Student: The target is the bacillithiol system redox-active protein YtxJ from Thermoflavimicrobium: MSQFILMTSVESFQEILPISKEKPVLILKHSTACPISAQAYAEVEEFSNEIEQNSMEIRVVHVIEDRPVSNEIASYFGIQHASPQIFIIQNQKVIFHATHFDITKSALLSTYNEMIEKDQHGK

The starting minibinder is: SSEENERKFRIYLRQLKAQFRRYLRLKREFRRLGDEDPDIEQELADMRGQLSALLKKVKYYFQRAYGADPDLAVFNFN

In silico complex, binder last:
């Protein structure tokens, strides 16, 4: 399986927010002991293989091991925690959010393609 | 097909059973520690959400395979 960059500190989340002004950021809240989370991880991997390389920053939070980062994300966005849970962030705002079996390659691609269309029209 | 729905039902039921056992084990540990560990409390909440999602999958594929509602009362996690 492909490996994504882990966010293991609250600082790493704070640092990704300004990056979202320059390219979209995907954050996956992941539990290593949960088959639902394993399926969501696979969906994100398939999604990442189908988009242009480096067009999106992809980060993973291990919700058990790195609980403080997980809690900070929920607090900052005001969105109730779940695991697995995915956010796509643009300009420091959540533009897409899904949990459990709603985390699918097709939903991610749809969101990505909408972002690309807007960016082209907005210059 | 009815055969594919039955196969999916069995897969998700197996996952539900396994996750429910993990939930019960952790809940027993939480109780042993006096119901006050916030990290375990959050992990139990995460598991309840995961169990709910698995229940929906099991119900969905059981209904498609057999045209009836399954008896899932044993999976009580609320």
């Amino acid at each position: 399986m492909s490996q994504f960059i882990l966010m293991t500190s609250v600082e790493s989340f704070q640092e990704i927010l300004p990056i979202s002004k320059e390219k979209p950021v995907l954050i996956l809240k992941h539990s290593t002991a949960c088959p639902i989370s394993a399926q969501a991880y696979a969906e994100v991997e398939e999604f990442s293989n189908e988009i242009e390389q480096n067009s999106m920053e992809i980060r993973v939070v291990h919700v058990i091991e790195d609980r403080p980062v997980s809690n900070e994300i929920a607090s900052y966005f005001g969105i109730q925690h779940a695991s697995p849970q995915i956010f796509i962030i643009q300009n420091q705002k959540v533009i897409f959010h899904a949990t459990h079996f709603d985390i699918t390659k097709s939903a991610l691609l749809s969101t990505y393609n909408e972002m690309i269309e807007k960016d082209q029209h907005g210059k | 097909s009815s055969e594919e729905n039955e196969r999916k039902f069995r897969i998700y039921l197996r996952q539900l059973k396994a996750q429910f056992r993990r939930y019960l084990r952790l809940k027993r540990e939480f109780r042993r520690l006096g119901d006050e560990d916030p990290d375990i409390e959050q992990e139990l909440a995460d598991m309840r959400g995961q169990l709910s999602a698995l229940l929906k999958k099991v119900k969905y594929y059981f209904q498609r395979a057999y045209g009836a509602d399954p008896d899932l009362a044993v999976f009580n996690f609320n």

Tutor: All structures and binding effects here come from computational prediction, not laboratory measurement.

Student: Does the replacement K57Q weaken the binder?

Tutor: No, predicted binding is stronger, and this mutant becomes the running best. Both side chains rest against target F101, so neutral glutamine may suit that aromatic neighbor better than charged lysine.

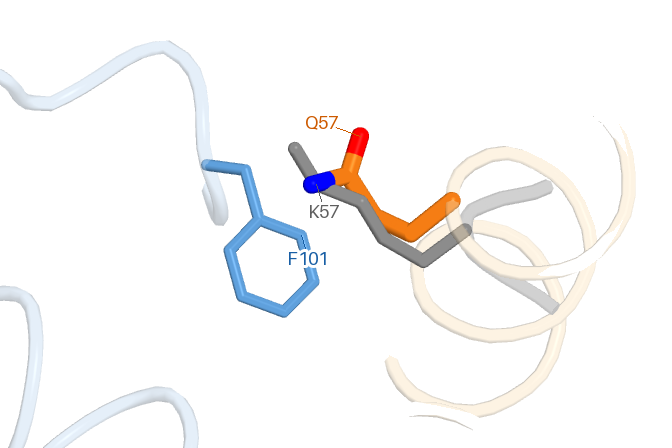
K57Q beside target F101, with the old side chain gray, the new orange and target residues blue. Dashes in these pictures mark polar contacts in a single prediction; the description keeps to bonds found in a majority of the models.

Student: Do P38K, Q42D, E43R and L54F together improve or spoil binding?

Tutor: They improve it in the prediction, and all carry forward. On the binder's second helix, position 38 has no stable target contact, while 42 still meets target R67 and 43 target I64. Aspartate may complement R67's charge, and F54 may cover target I36 and F101 better than leucine, but this mutant cannot apportion credit.

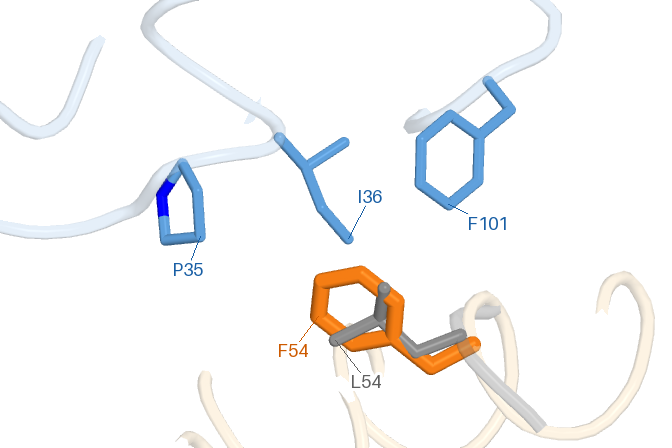
L54F with target P35, I36 and F101.

Student: Do D42E and Q57K improve complementarity?

Tutor: No, predicted binding worsens sharply. In the running best, these positions touch target R67 and F101 respectively. The mutant cannot be placed reliably, so its contacts offer no explanation.

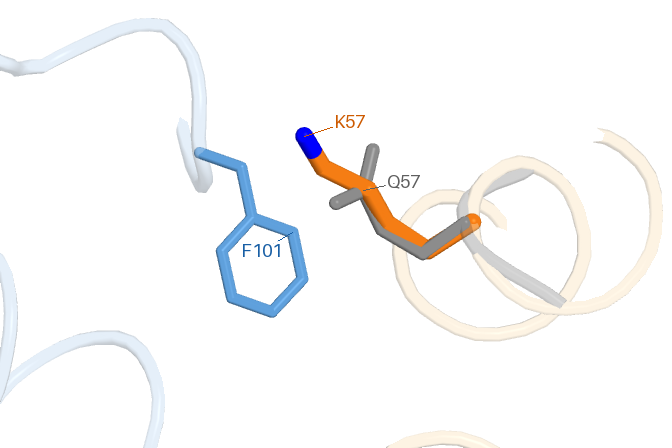
Q57K near target F101, overlaid on the earlier pose.

Student: So if I introduce Q57K alone, does binding go down?

Tutor: Yes, it is predicted to drop steeply. Lysine still reaches target F101, but the binder shifts position. This replacement could account for the previous loss by itself, leaving D42E unjudged.

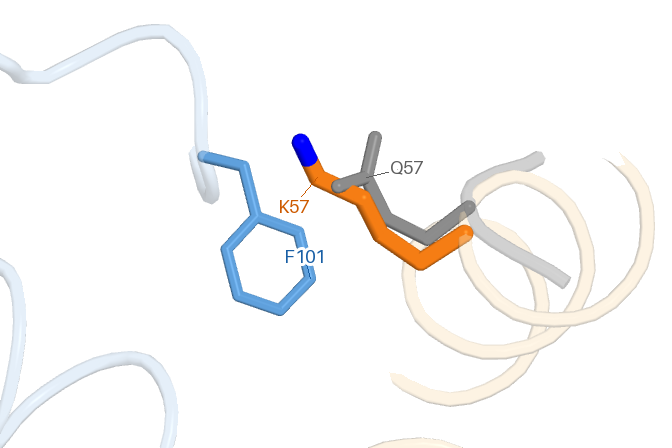
Q57K beside target F101.

Student: Is combining Y12V, D42I, D46W and Q57M an upgrade?

Tutor: No, a large predicted downgrade, with no dependable bound arrangement. Binder D46 normally forms a salt bridge with target R67 and a hydrogen bond with target H81, which bulky, neutral tryptophan probably disrupts. The other replacements alter side chains touching target F101 and R67, so blame may be shared.

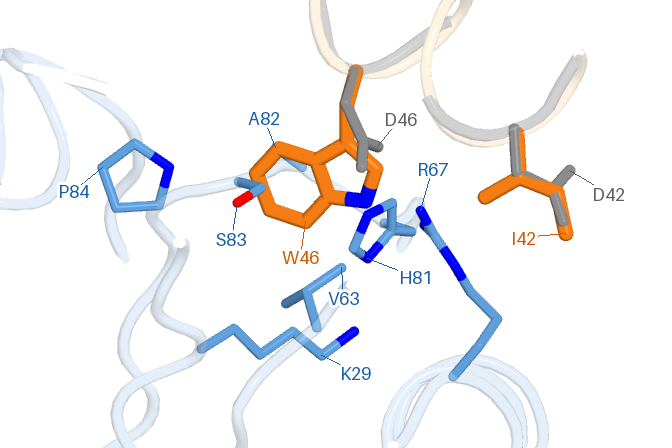
D46W and D42I on the earlier pose, with target residues including R67, H81 and S83.

Student: Do Q19T, L24K, R43E and D71A make a weaker binder?

Tutor: Yes, weaker as modelled. Position 19 loses a faint contact with target P35. Where R43 lies against target I64, glutamate only grazes I64 and nearby R67, so lost packing may matter. Binder positions 24 and 71 have no lasting target contact either way.

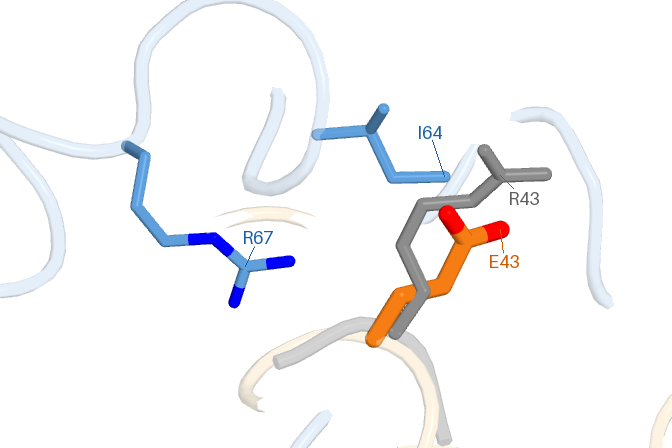
R43E with target I64 and R67.

Student: Do D46G, Q50R, F54W and Q57Y help or spoil binding?

Tutor: They spoil it badly in the prediction, leaving the placement uncertain. Glycine cannot make D46's salt bridge. Binder Q50 fits against target C34 and I36 and hydrogen-bonds to the backbone of target S83. Larger side chains there and beside target F101 may crowd the interface.

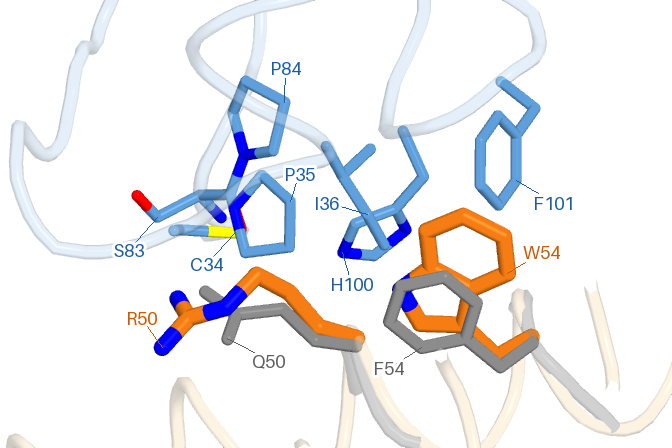
F54W and Q50R on the earlier pose, with target residues including C34, I36, S83 and F101.

Student: Do G49S and F54L improve the fit?

Tutor: No, computed binding is far worse. Serine gains a hydrogen bond to target H100, which glycine only brushes, and leucine retains contact with target I36 and F101. Perhaps losing the aromatic surface outweighs the new bond, or serine fits awkwardly.

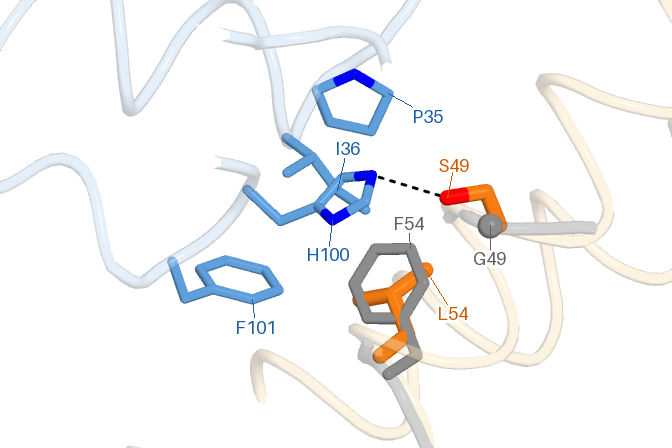
F54L and G49S with target P35, I36, H100 and F101.

Student: If I introduce D42L, does binding drop?

Tutor: Yes, predicted binding drops. Either residue touches target R67, but leucine has no negative charge. That suggests aspartate supplies useful attraction even without a salt bridge.

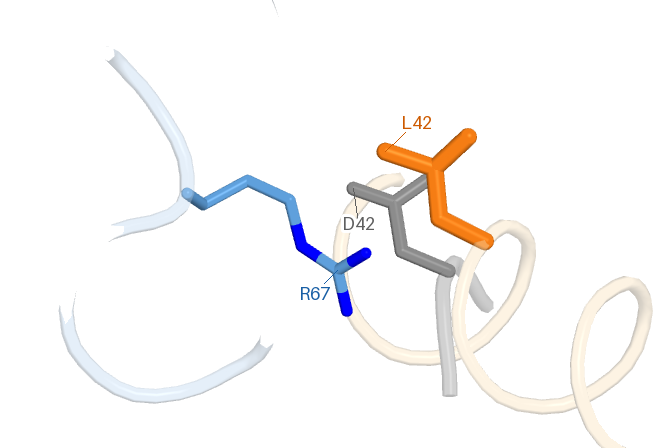
D42L beside target R67.

Student: Is R43T with D46S an upgrade?

Tutor: No, a major computed downgrade, without a trustworthy pose. Threonine may fall short of target I64, and serine cannot replace aspartate's charge pairing with target R67. Either could be responsible.

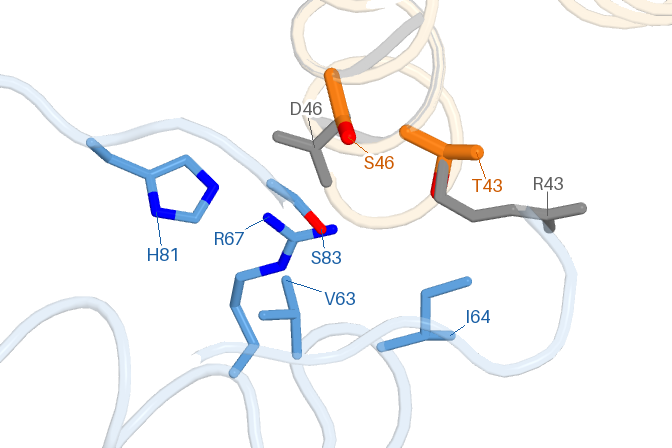
R43T and D46S on the earlier pose, with target V63, I64, R67, H81 and S83.

Student: Does A53Q weaken the binder?

Tutor: Yes, it is predicted to be much weaker, with no clear binding position. Alanine's methyl group nestles against target H100 and F101, and there is probably too little room for glutamine.

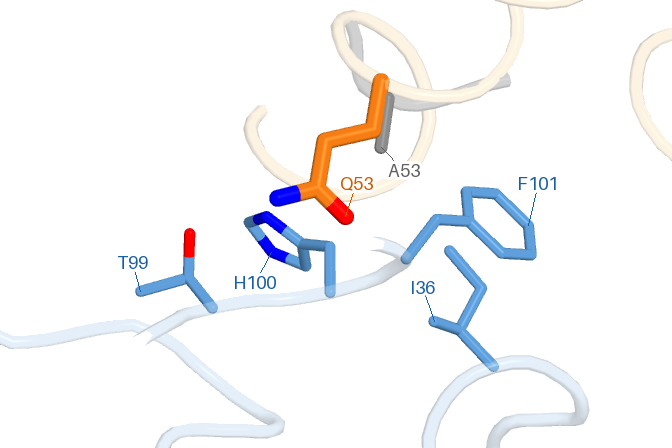
A53Q on the earlier pose, with target I36, T99, H100 and F101.

Student: Do E36K and V58L improve or spoil binding?

Tutor: They improve predicted binding, and both join the running best. Neither loop position 36 nor helical position 58 steadily touches the target, before or after. Elsewhere, binder Y12 gains a hydrogen bond to target Q39, so the benefit may be indirect, perhaps through adjusted helix packing.

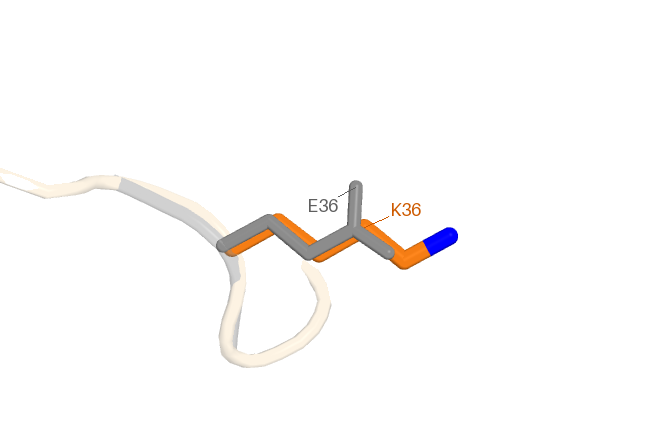
E36K, with no target residue near enough to draw.

Student: Do Y12H and Q50D improve complementarity?

Tutor: No, modelled binding worsens greatly. Position 12 stays against target F101, and 50 against target C34 and I36, but their hydrogen bonds to target Q39 and the S83 backbone disappear. The shorter side chains probably cannot reach. Closer contact between binder D42 and target R67 does not compensate.

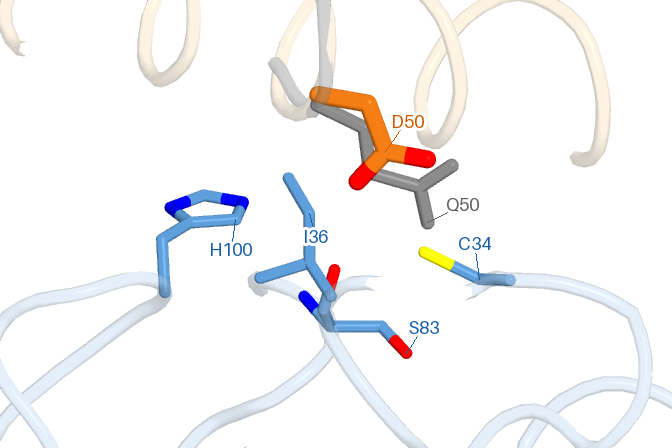
Q50D with target C34, I36, S83 and H100.

Student: So with F20E, does binding go down?

Tutor: Yes, it is expected to fall. Neither residue engages the target consistently, so contacts do not explain this. Exchanging a hydrophobic ring for a charge might unsettle the packing of the binder's first helix.

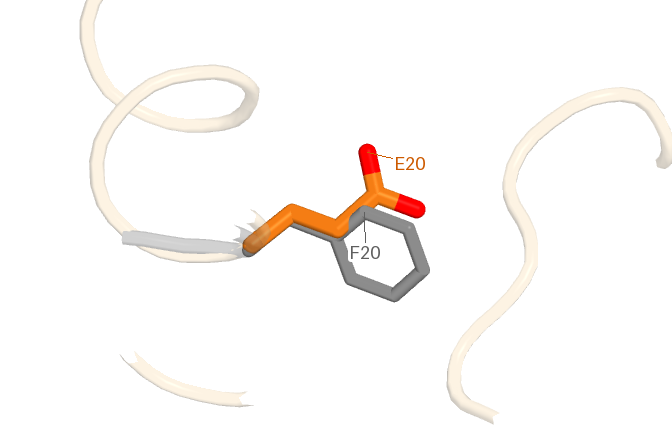
F20E, with no target residue within drawing range.

Student: Are D42Q, R43M, D46L and F54D an upgrade?

Tutor: No, a severe predicted downgrade, and the bound arrangement is unresolved. The mutant removes the negative charges facing target R67, alters the side chain against target I64, and puts a charge where F54 meets the target's nonpolar P35, I36 and F101. Any of these could contribute.

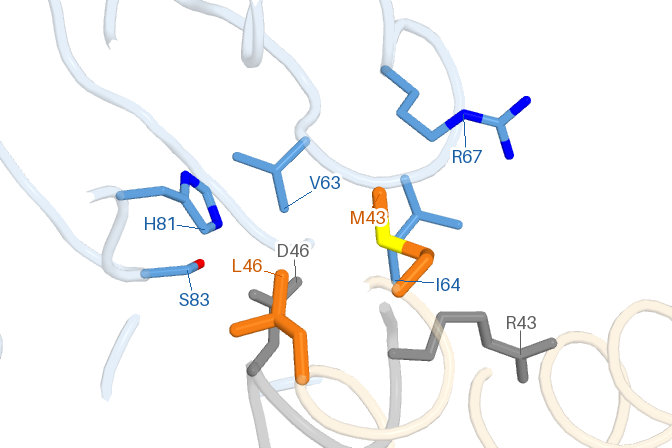
D46L and R43M with target V63, I64, R67, H81 and S83.

Student: Do R43E, Q50H, F62H and D71P make a weaker binder?

Tutor: Yes, far weaker by prediction. H50 preserves glutamine's contacts, including the backbone hydrogen bond, but position 43 lets go of target I64. Binder Y12 also loses its bond to target Q39, and F54 its contact with target P35. Binder positions 62 and 71 remain off the interface, though they might affect the fold. No single cause is isolated.

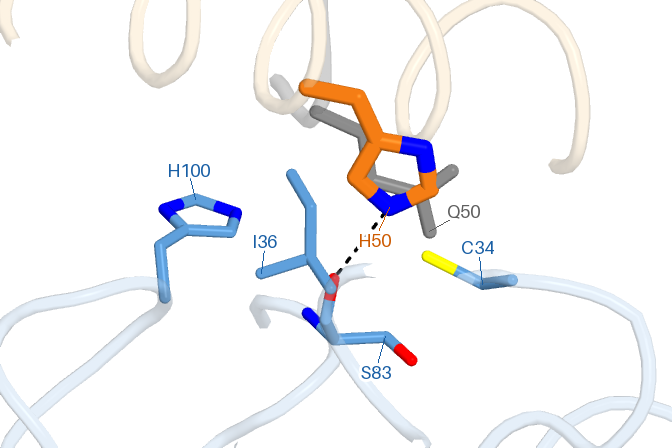
Q50H with target C34, I36, S83 and H100.

Student: Which design is best overall?

Tutor: The one carrying E36K, P38K, Q42D, E43R, L54F, K57Q and V58L. Its predicted binding is far better than the starting design's, and its interface is modelled with confidence: SSEENERKFRIYLRQLKAQFRRYLRLKREFRRLGDKDKDIEDRLADMRGQLSAFLKQLKYYFQRAYGADPDLAVFNFN

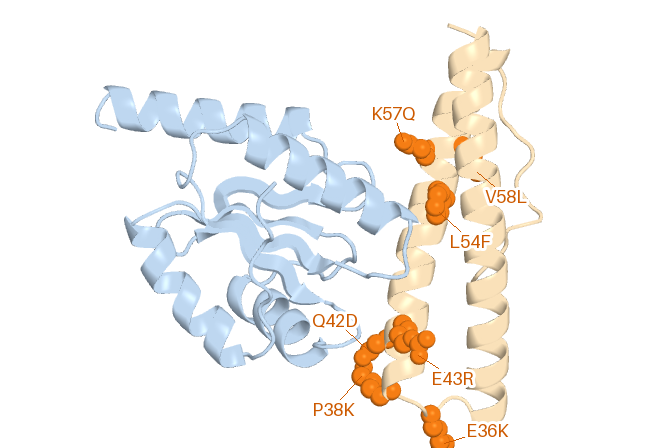
The final complex, with the target pale blue, the binder pale orange and side chains differing from the start as orange spheres.

Student: What does this target want from a binder?

Tutor: The predictions favor a helix presenting small A53, aromatic F54 and neutral Q57 around target F101, with F54 also covering target P35 and I36. Along that helix, they favor acidic D42 and D46 near target R67, long R43 against target I64, and Q50 bonding to the target's S83 backbone. From the first helix, Y12 reaches target Q39 and F101, while Q15 touches target P35.

The clearest interface evidence concerns binder positions 42, 53 and 57, each tested alone; the other preferences rest on contacts and combined replacements. The predictions argue against leucine at 42, extra bulk at 53, lysine at 57 and glutamate at 20, and, less directly, against giving up D46's charge, F54's ring or the reach of Y12 and Q50.